A leucine near the C-terminus of the target, a glutathione S-transferase from Pseudomonadota (possibly a single domain of it), lay where the three CDR loops of the starting nanobody converged. The site around it consisted of largely nonpolar helix surfaces and their adjoining loops. All structures and all outcomes, whether a gain, loss or tie in binding, were computational predictions rather than measurements.

Target sequence: MRPEEKVHQPWLDRQWSKAERALDALNEAPPRLAGKLHAGHLAVAAALGYLNLRFEGKWERGRPKLKRWLKRFEEVHPELAKLLPHE

Starting nanobody: QVQLVESGGGSVQPGESLRLSCQASGRISDFFFMAWYRQAPGKQRELVARIYSFGGAQYGDSAWGRFTISRDNTRNTVYLQMTSLNVEDTAVYYCNGLLIDFSGGYKLYYYWGRGTQVTVSS

Predicted complex (target, then binder):
């Protein structure tokens, strides 16, 4: 077994499980976009952009509220959208 | 107003390593991101690495696999560990940070250091 395989599989499974629970909680109650923008909005948006960059959007599966939330964030704050992790 | 001061640049031979430091006069944990850019003579400034407030890092194509951005919030310092340097890495390296002020709406404040020279030659 190669070291990358060994480190990747079980460690990635544990980290992804933690991320999935956080993503599910956010999908149930995304930060409200009405009212003033705050650091929490940016933290969520940036984390999702990072997951798109690193994991090709897998976070969207089963999370339609959070998917719509990110699209709405990008529509309302297009200048900030350009600053999120991407490509 | 925040000041960013780079250090750690210098001349090295191909294959060697350097670690750049960027000292901030304010709390770097308040920044949306901190980043390193570089500019070689006659070329456009390009992203080398960016680290976001949540801890995730993004790397430009030239840095991928060789460079690591990190930060120490207690020292208000951002680092760029560069390994396997080659001649194409010769450039002025700039520290950059984005602060977002949420009072009264939001305002974007970009901060830049003066740069530190990295020269790779045999």
């Amino acid at each position: 077994m190669r070291p990358e395989e060994k480190v990747h599989q079980p460690w990635l499974d544990r980290q992804w499980s933690k991320a999935e629970r956080a993503l599910d909680a956010l999908n149930e109650a995304p930060p409200r976009l009405a009212g003033k923008l705050h650091a929490g909005h940016l933290a969520v948006a940036a984390a999702l952009g990072y997951l798109n960059l690193r994991f090709e959007g897998k976070w969207e599966r089963g999370r339609p509220k959070l998917k719509r939330w990110l699209k709405r964030f990008e529509e309302v704050h297009p200048e900030l959208a350009k600053l999120l992790p991407h490509e | 107003q925040v000041q960013l001061v780079e250090s750690g640049g210098g001349s090295v031979q191909p294959g060697e390593s350097l670690r750049l430091s960027c000292q901030a006069s304010g709390r770097i944990s308040d920044f949306f991101f901190m980043a390193w850019y570089r500019q070689a003579p006659g070329k456009q400034r390009e992203l080398v690495a960016r680290i976001y407030s949540f801890g995730g890092a993004q790397y430009g194509d030239s840095a991928w696999g060789r460079f690591t951005i990190s930060r120490d919030n207690t020292r208000n310092t951002v680092y760029l560990q560069m390994t396997s340097l080659n001649v194409e890495d010769t450039a002025v390296y700039y520290c950059n940070g984005l602060l977002i002020d949420f009072s009264g709406g939001y305002k974007l404040y970009y901060y830049w250091g003066r740069g530190t020279q990295v020269t790779v030659s045999s």

Residues were numbered sequentially along each chain, not by an antibody scheme. In the starting model, the binder's F32, Y52 and L98 met that leucine, target L83. Binder F54 covered target A46, A47 and Y50, while I100, F102 and Y106 of CDR3 lay across the patch around target L37 and L42. Each round applied swaps to the current lead, initially this design.

## Round 1: position 52

The CDR2 swap Y52→A ranked far worse. The tyrosine had hydrogen-bonded to the backbone of target L83 and rested against L84 and P85. Alanine offered neither the reach nor a polar group, and the variant could not be placed reliably on the target.

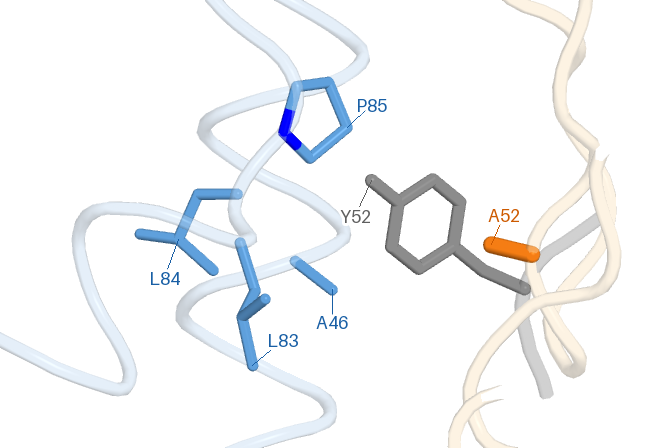
Y52→A beside target A46, L83, L84 and P85, with the old side chain gray, the new one orange and target residues blue. Throughout, dashed lines are the polar contacts of just the one model drawn; the discussion ignores those that don't recur across predictions.

## Round 2: position 103

With S103→R in CDR3, predicted affinity was essentially unchanged, and the lead stayed. Serine had only grazed target K36, and arginine made no lasting contact. Its positive charge was probably free to point away from the lysine into solvent.

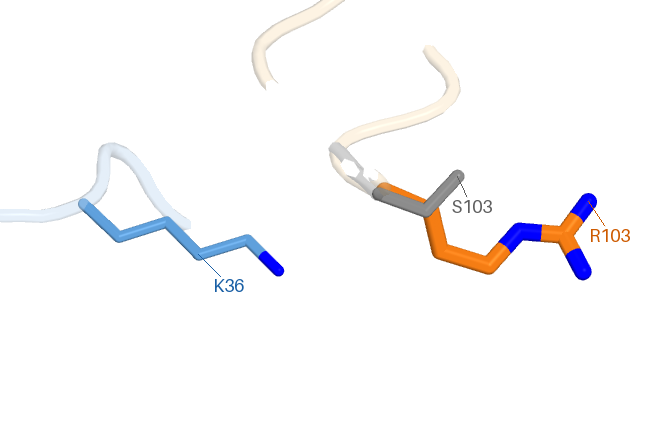
S103→R near target K36.

## Round 3: position 52

Y52→D scored far below the current lead. The tyrosine's contacts with target L83, L84 and P85 gave way to an uncertain binding mode. Aspartate is short and charged, likely a poor match for a nonpolar surface edged with backbone carbonyls.

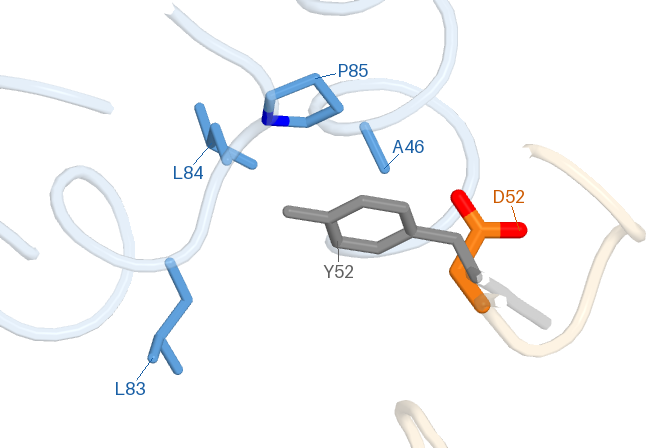
Y52→D beside target A46, L83, L84 and P85.

## Round 4: position 52

The calculation strongly disfavored Y52→S, and no dependable complex emerged. Serine retained a hydroxyl, but presumably held it too far from the backbone of target L83 and left L84 and P85 uncovered.

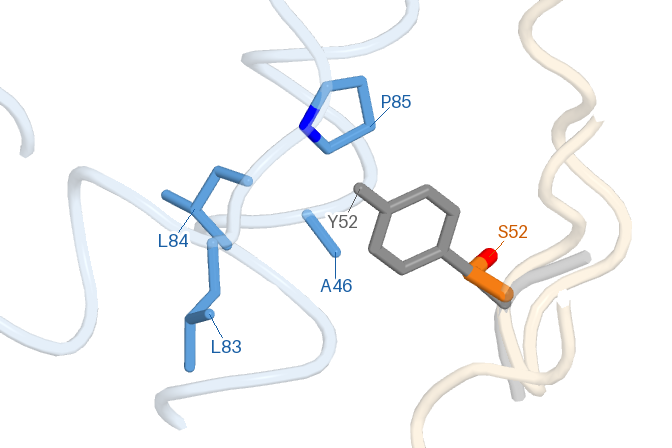
Y52→S beside target A46, L83, L84 and P85.

## Round 5: position 52

Y52→G ranked lower. With no side chain to engage target L83 through P85, the nanobody again lacked a well-defined position. The decline was less severe than for alanine, aspartate or serine, for reasons the models did not reveal.

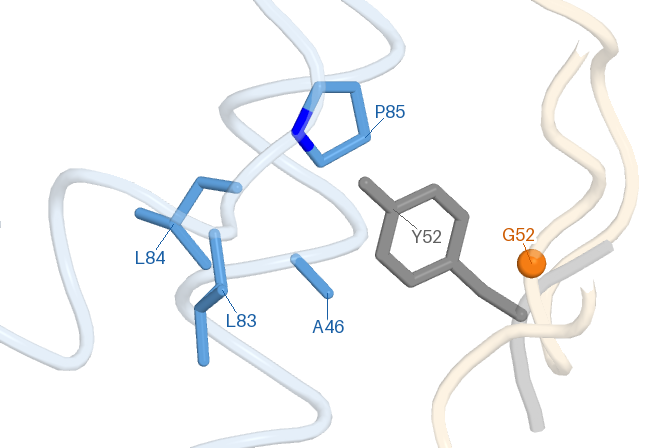
Y52→G beside target A46, L83, L84 and P85.

## Round 6: position 102

F102→L in CDR3 scored about level with the current lead and was not retained. Leucine touched target L37, H38, A39 and L42 just as phenylalanine had, suggesting that this patch did not require an aromatic ring.

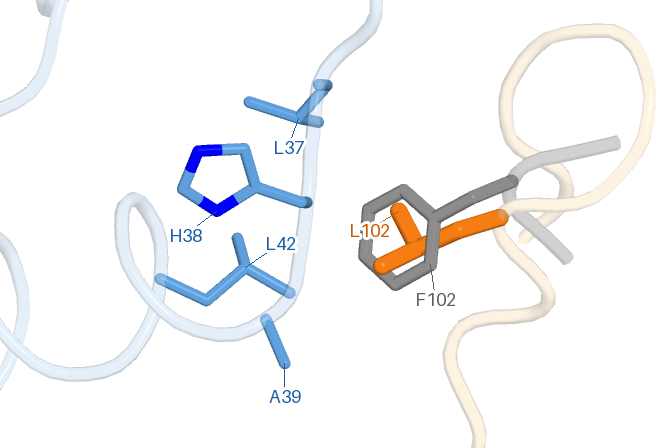
F102→L against target L37, H38, A39 and L42.

## Round 7: position 105

The CDR3 swap G105→A left the ranking about the same and was set aside. Glycine had brushed target K36, and alanine had no persistent partner. The loop apparently tolerated the added methyl group.

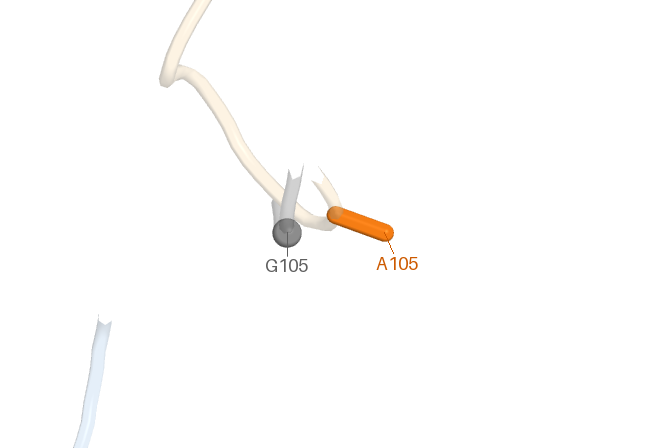
G105→A, with no target residue close enough to be drawn.

## Round 8: position 102

Predicted affinity rose with F102→Y, which became the current lead. Tyrosine lay against the same target residues, L37, H38, A39 and L42, so the contacts did not explain the gain. Its hydroxyl may have suited a partly solvent-exposed edge of the patch.

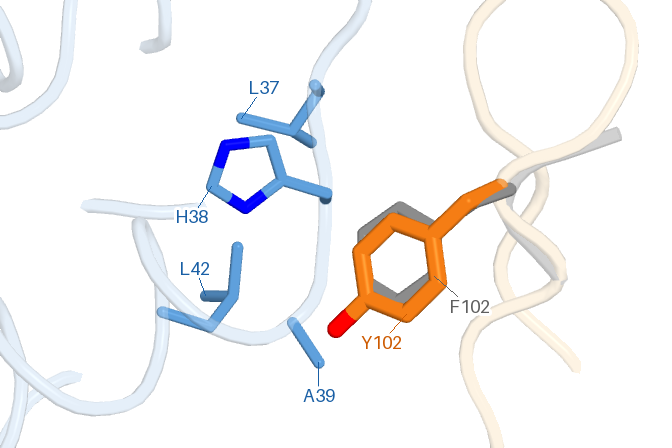
F102→Y against target L37, H38, A39 and L42.

## Round 9: positions 33, 52 and 106

Together, F33→E, Y52→A and Y106→R ranked far lower, with no trustworthy placement on the target. In the lead, F33 of CDR1 had lightly touched target L83, and Y52 had engaged A46 and L83 through P85. Y106 had contacted target L37, H77, E79 and L80, with a hydrogen bond to E79. Y52→A had been very costly alone and could have accounted for the drop, leaving the effects of the charged swaps unknown.

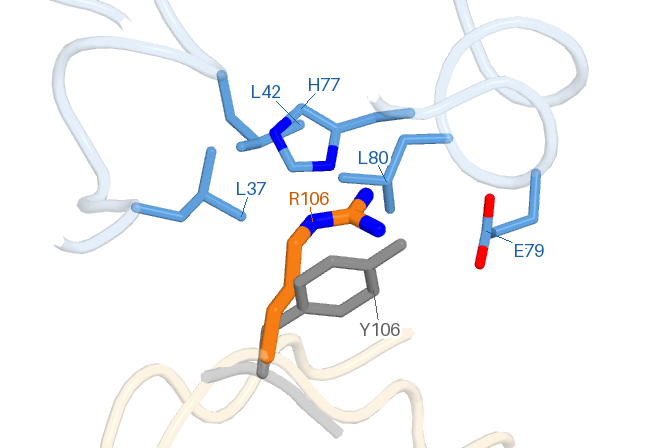
Y106→R, with the variant laid onto the earlier design's pose, near target L37, L42, H77, E79 and L80.

## Round 10: positions 54, 56 and 58

The CDR2 combination F54→M, G56→F and Q58→V scored above the current lead and replaced it. Glycine 56 had scarcely reached target Y50, whereas F56 took over the A46, A47 and Y50 surface previously covered by F54. M54 settled against target A43. V58 kept the glutamine's contact with target L53 and added P85, but gave up a hydrogen bond to the H86 backbone.

Broader nonpolar coverage was a plausible cause, since alanines leave a helix face open to bulky partners. No swap was tested alone, so the credit belonged to the set.

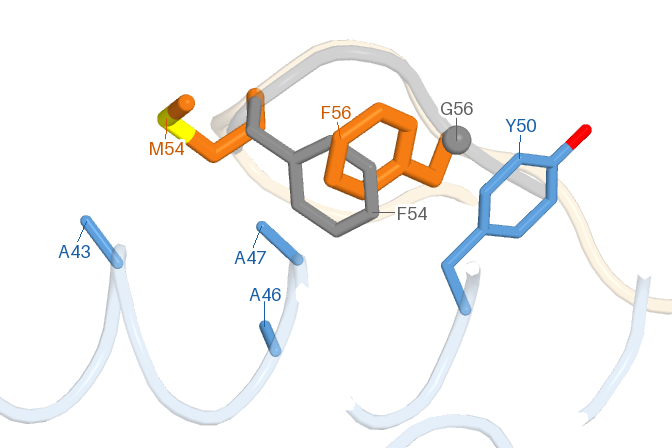
F54→M and G56→F against target A43, A46, A47 and Y50.

## Round 11: position 106

Y106→L in CDR3 ranked worse. Leucine preserved the contacts with target L37 and L80 but no longer reached H77. The longer tyrosine, which had also bonded to target E79 in an earlier model, seemed better suited to this mix of nonpolar and polar residues.

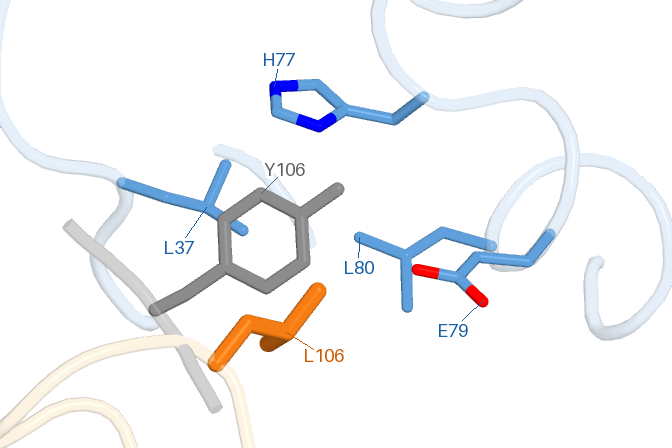
Y106→L near target L37, H77, E79 and L80.

## Round 12: position 52

When Y52→S was applied to the current lead, predicted affinity fell sharply. Y52 had by then been hydrogen-bonding to the backbone of both target L83 and L84 while resting on them and P85. The serine variant had no convincing docked arrangement, so the remodelled CDR2 apparently could not compensate.

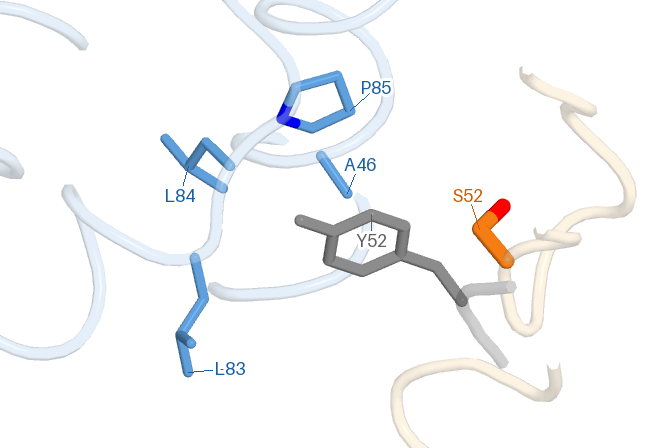
Y52→S in the remodelled CDR2, beside target A46, L83, L84 and P85.

## Round 13: position 52

Y52→M scored far below the current lead. Methionine touched only target P85, without the tyrosine's backbone hydrogen bonds, and binder F33 lost contact with target L83. A long, flexible nonpolar chain appeared insufficient here.

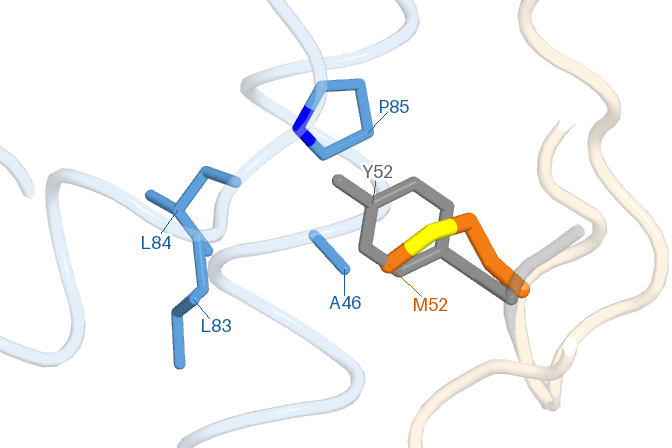
Y52→M beside target A46, L83, L84 and P85.

## Round 14: position 52

Y52→L was heavily disfavored by the calculation. Leucine likewise retained only target P85. Binder F32 shifted from target A46 to L84, while V58 lost target L53 and I100 lost target L42. These wider changes suggested that the tyrosine helped to seat the whole nanobody.

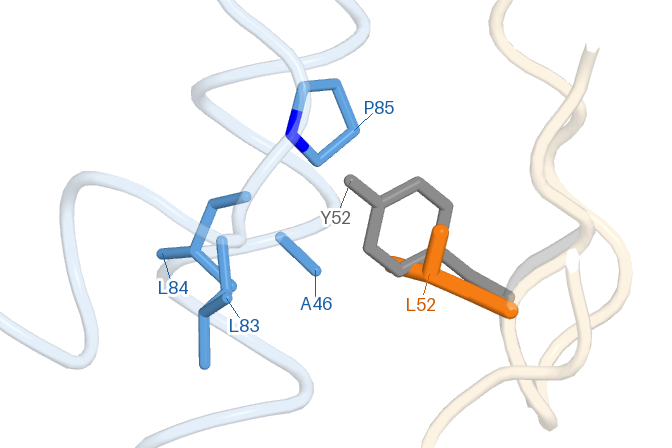
Y52→L beside target A46, L83, L84 and P85.

## Round 15: position 103

S103→E ranked about even with the current lead and was not carried forward. Glutamate turned a glancing contact with target K36 into a salt bridge, while Y52 lost its hydrogen bond to target L84. These may have offset each other, although the similar result for arginine suggested that charge here simply mattered little.

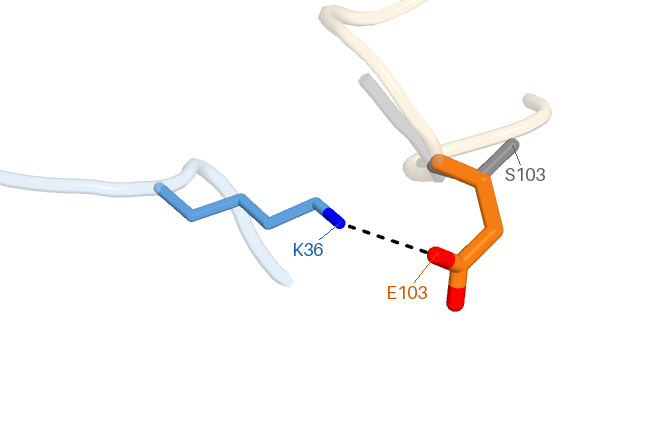
S103→E near target K36.

## Round 16: position 57

A57→K in CDR2 ranked higher and became the current lead. Alanine had only skimmed target Y50, and lysine made similarly faint contacts with R2, P3, E4 and Y50. Elsewhere, binder R50 gained a hydrogen bond to the backbone of target L83, and binder L108 met target L80. The benefit may have been indirect, or reflected attraction to the acidic E4, though no salt bridge appeared.

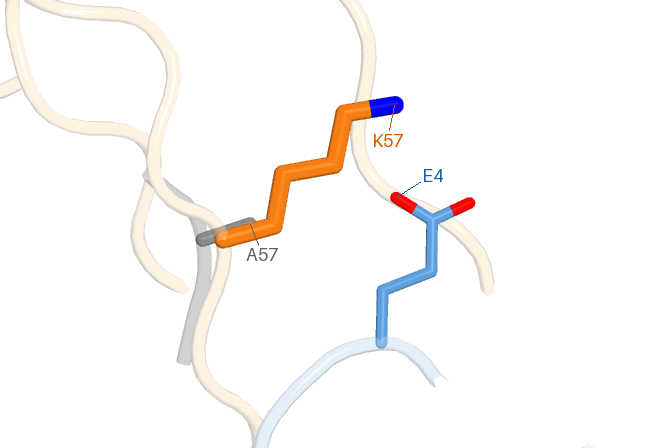
A57→K near target E4.

## Final design and target preferences

The best design carried F54→M, G56→F, A57→K, Q58→V and F102→Y, and ranked far better than the start.

Final nanobody: QVQLVESGGGSVQPGESLRLSCQASGRISDFFFMAWYRQAPGKQRELVARIYSMGFKVYGDSAWGRFTISRDNTRNTVYLQMTSLNVEDTAVYYCNGLLIDYSGGYKLYYYWGRGTQVTVSS

Its confidently predicted interface also included the target's N-terminus. Binder L47 and V58 touched target M1, while Y59 formed a backbone hydrogen bond and D61 a salt bridge with target R2. Binder W64 lay against target R2 and E5 and bonded to the P3 backbone.

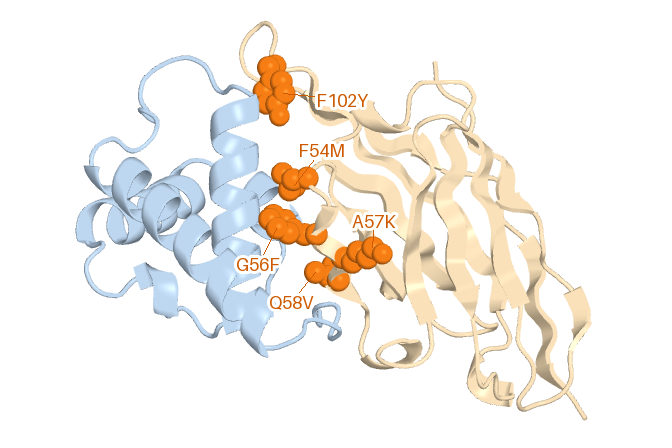
The final complex, with the target pale blue, the binder pale orange and side chains that differ from the start as orange spheres.

Above all, the predictions favored tyrosine at binder position 52, where it combined packing on target L83 through P85 with backbone hydrogen bonds. Small, acidic and aliphatic replacements were all disfavored; other aromatics were not tried. Tyrosine also ranked above leucine at 106, facing target L37, H77 and L80, and above phenylalanine at 102, facing target L37 through L42. Against the target helix bearing A43 through L53, the calculation preferred the nonpolar set M54, F56 and V58, with lysine at neighboring position 57. Binder F32, L98 and I100 supplied hydrophobic contacts around target L42 and L83 but were never varied. Swaps at 103 and 105, near target K36, offered no predicted gain, even when a salt bridge formed.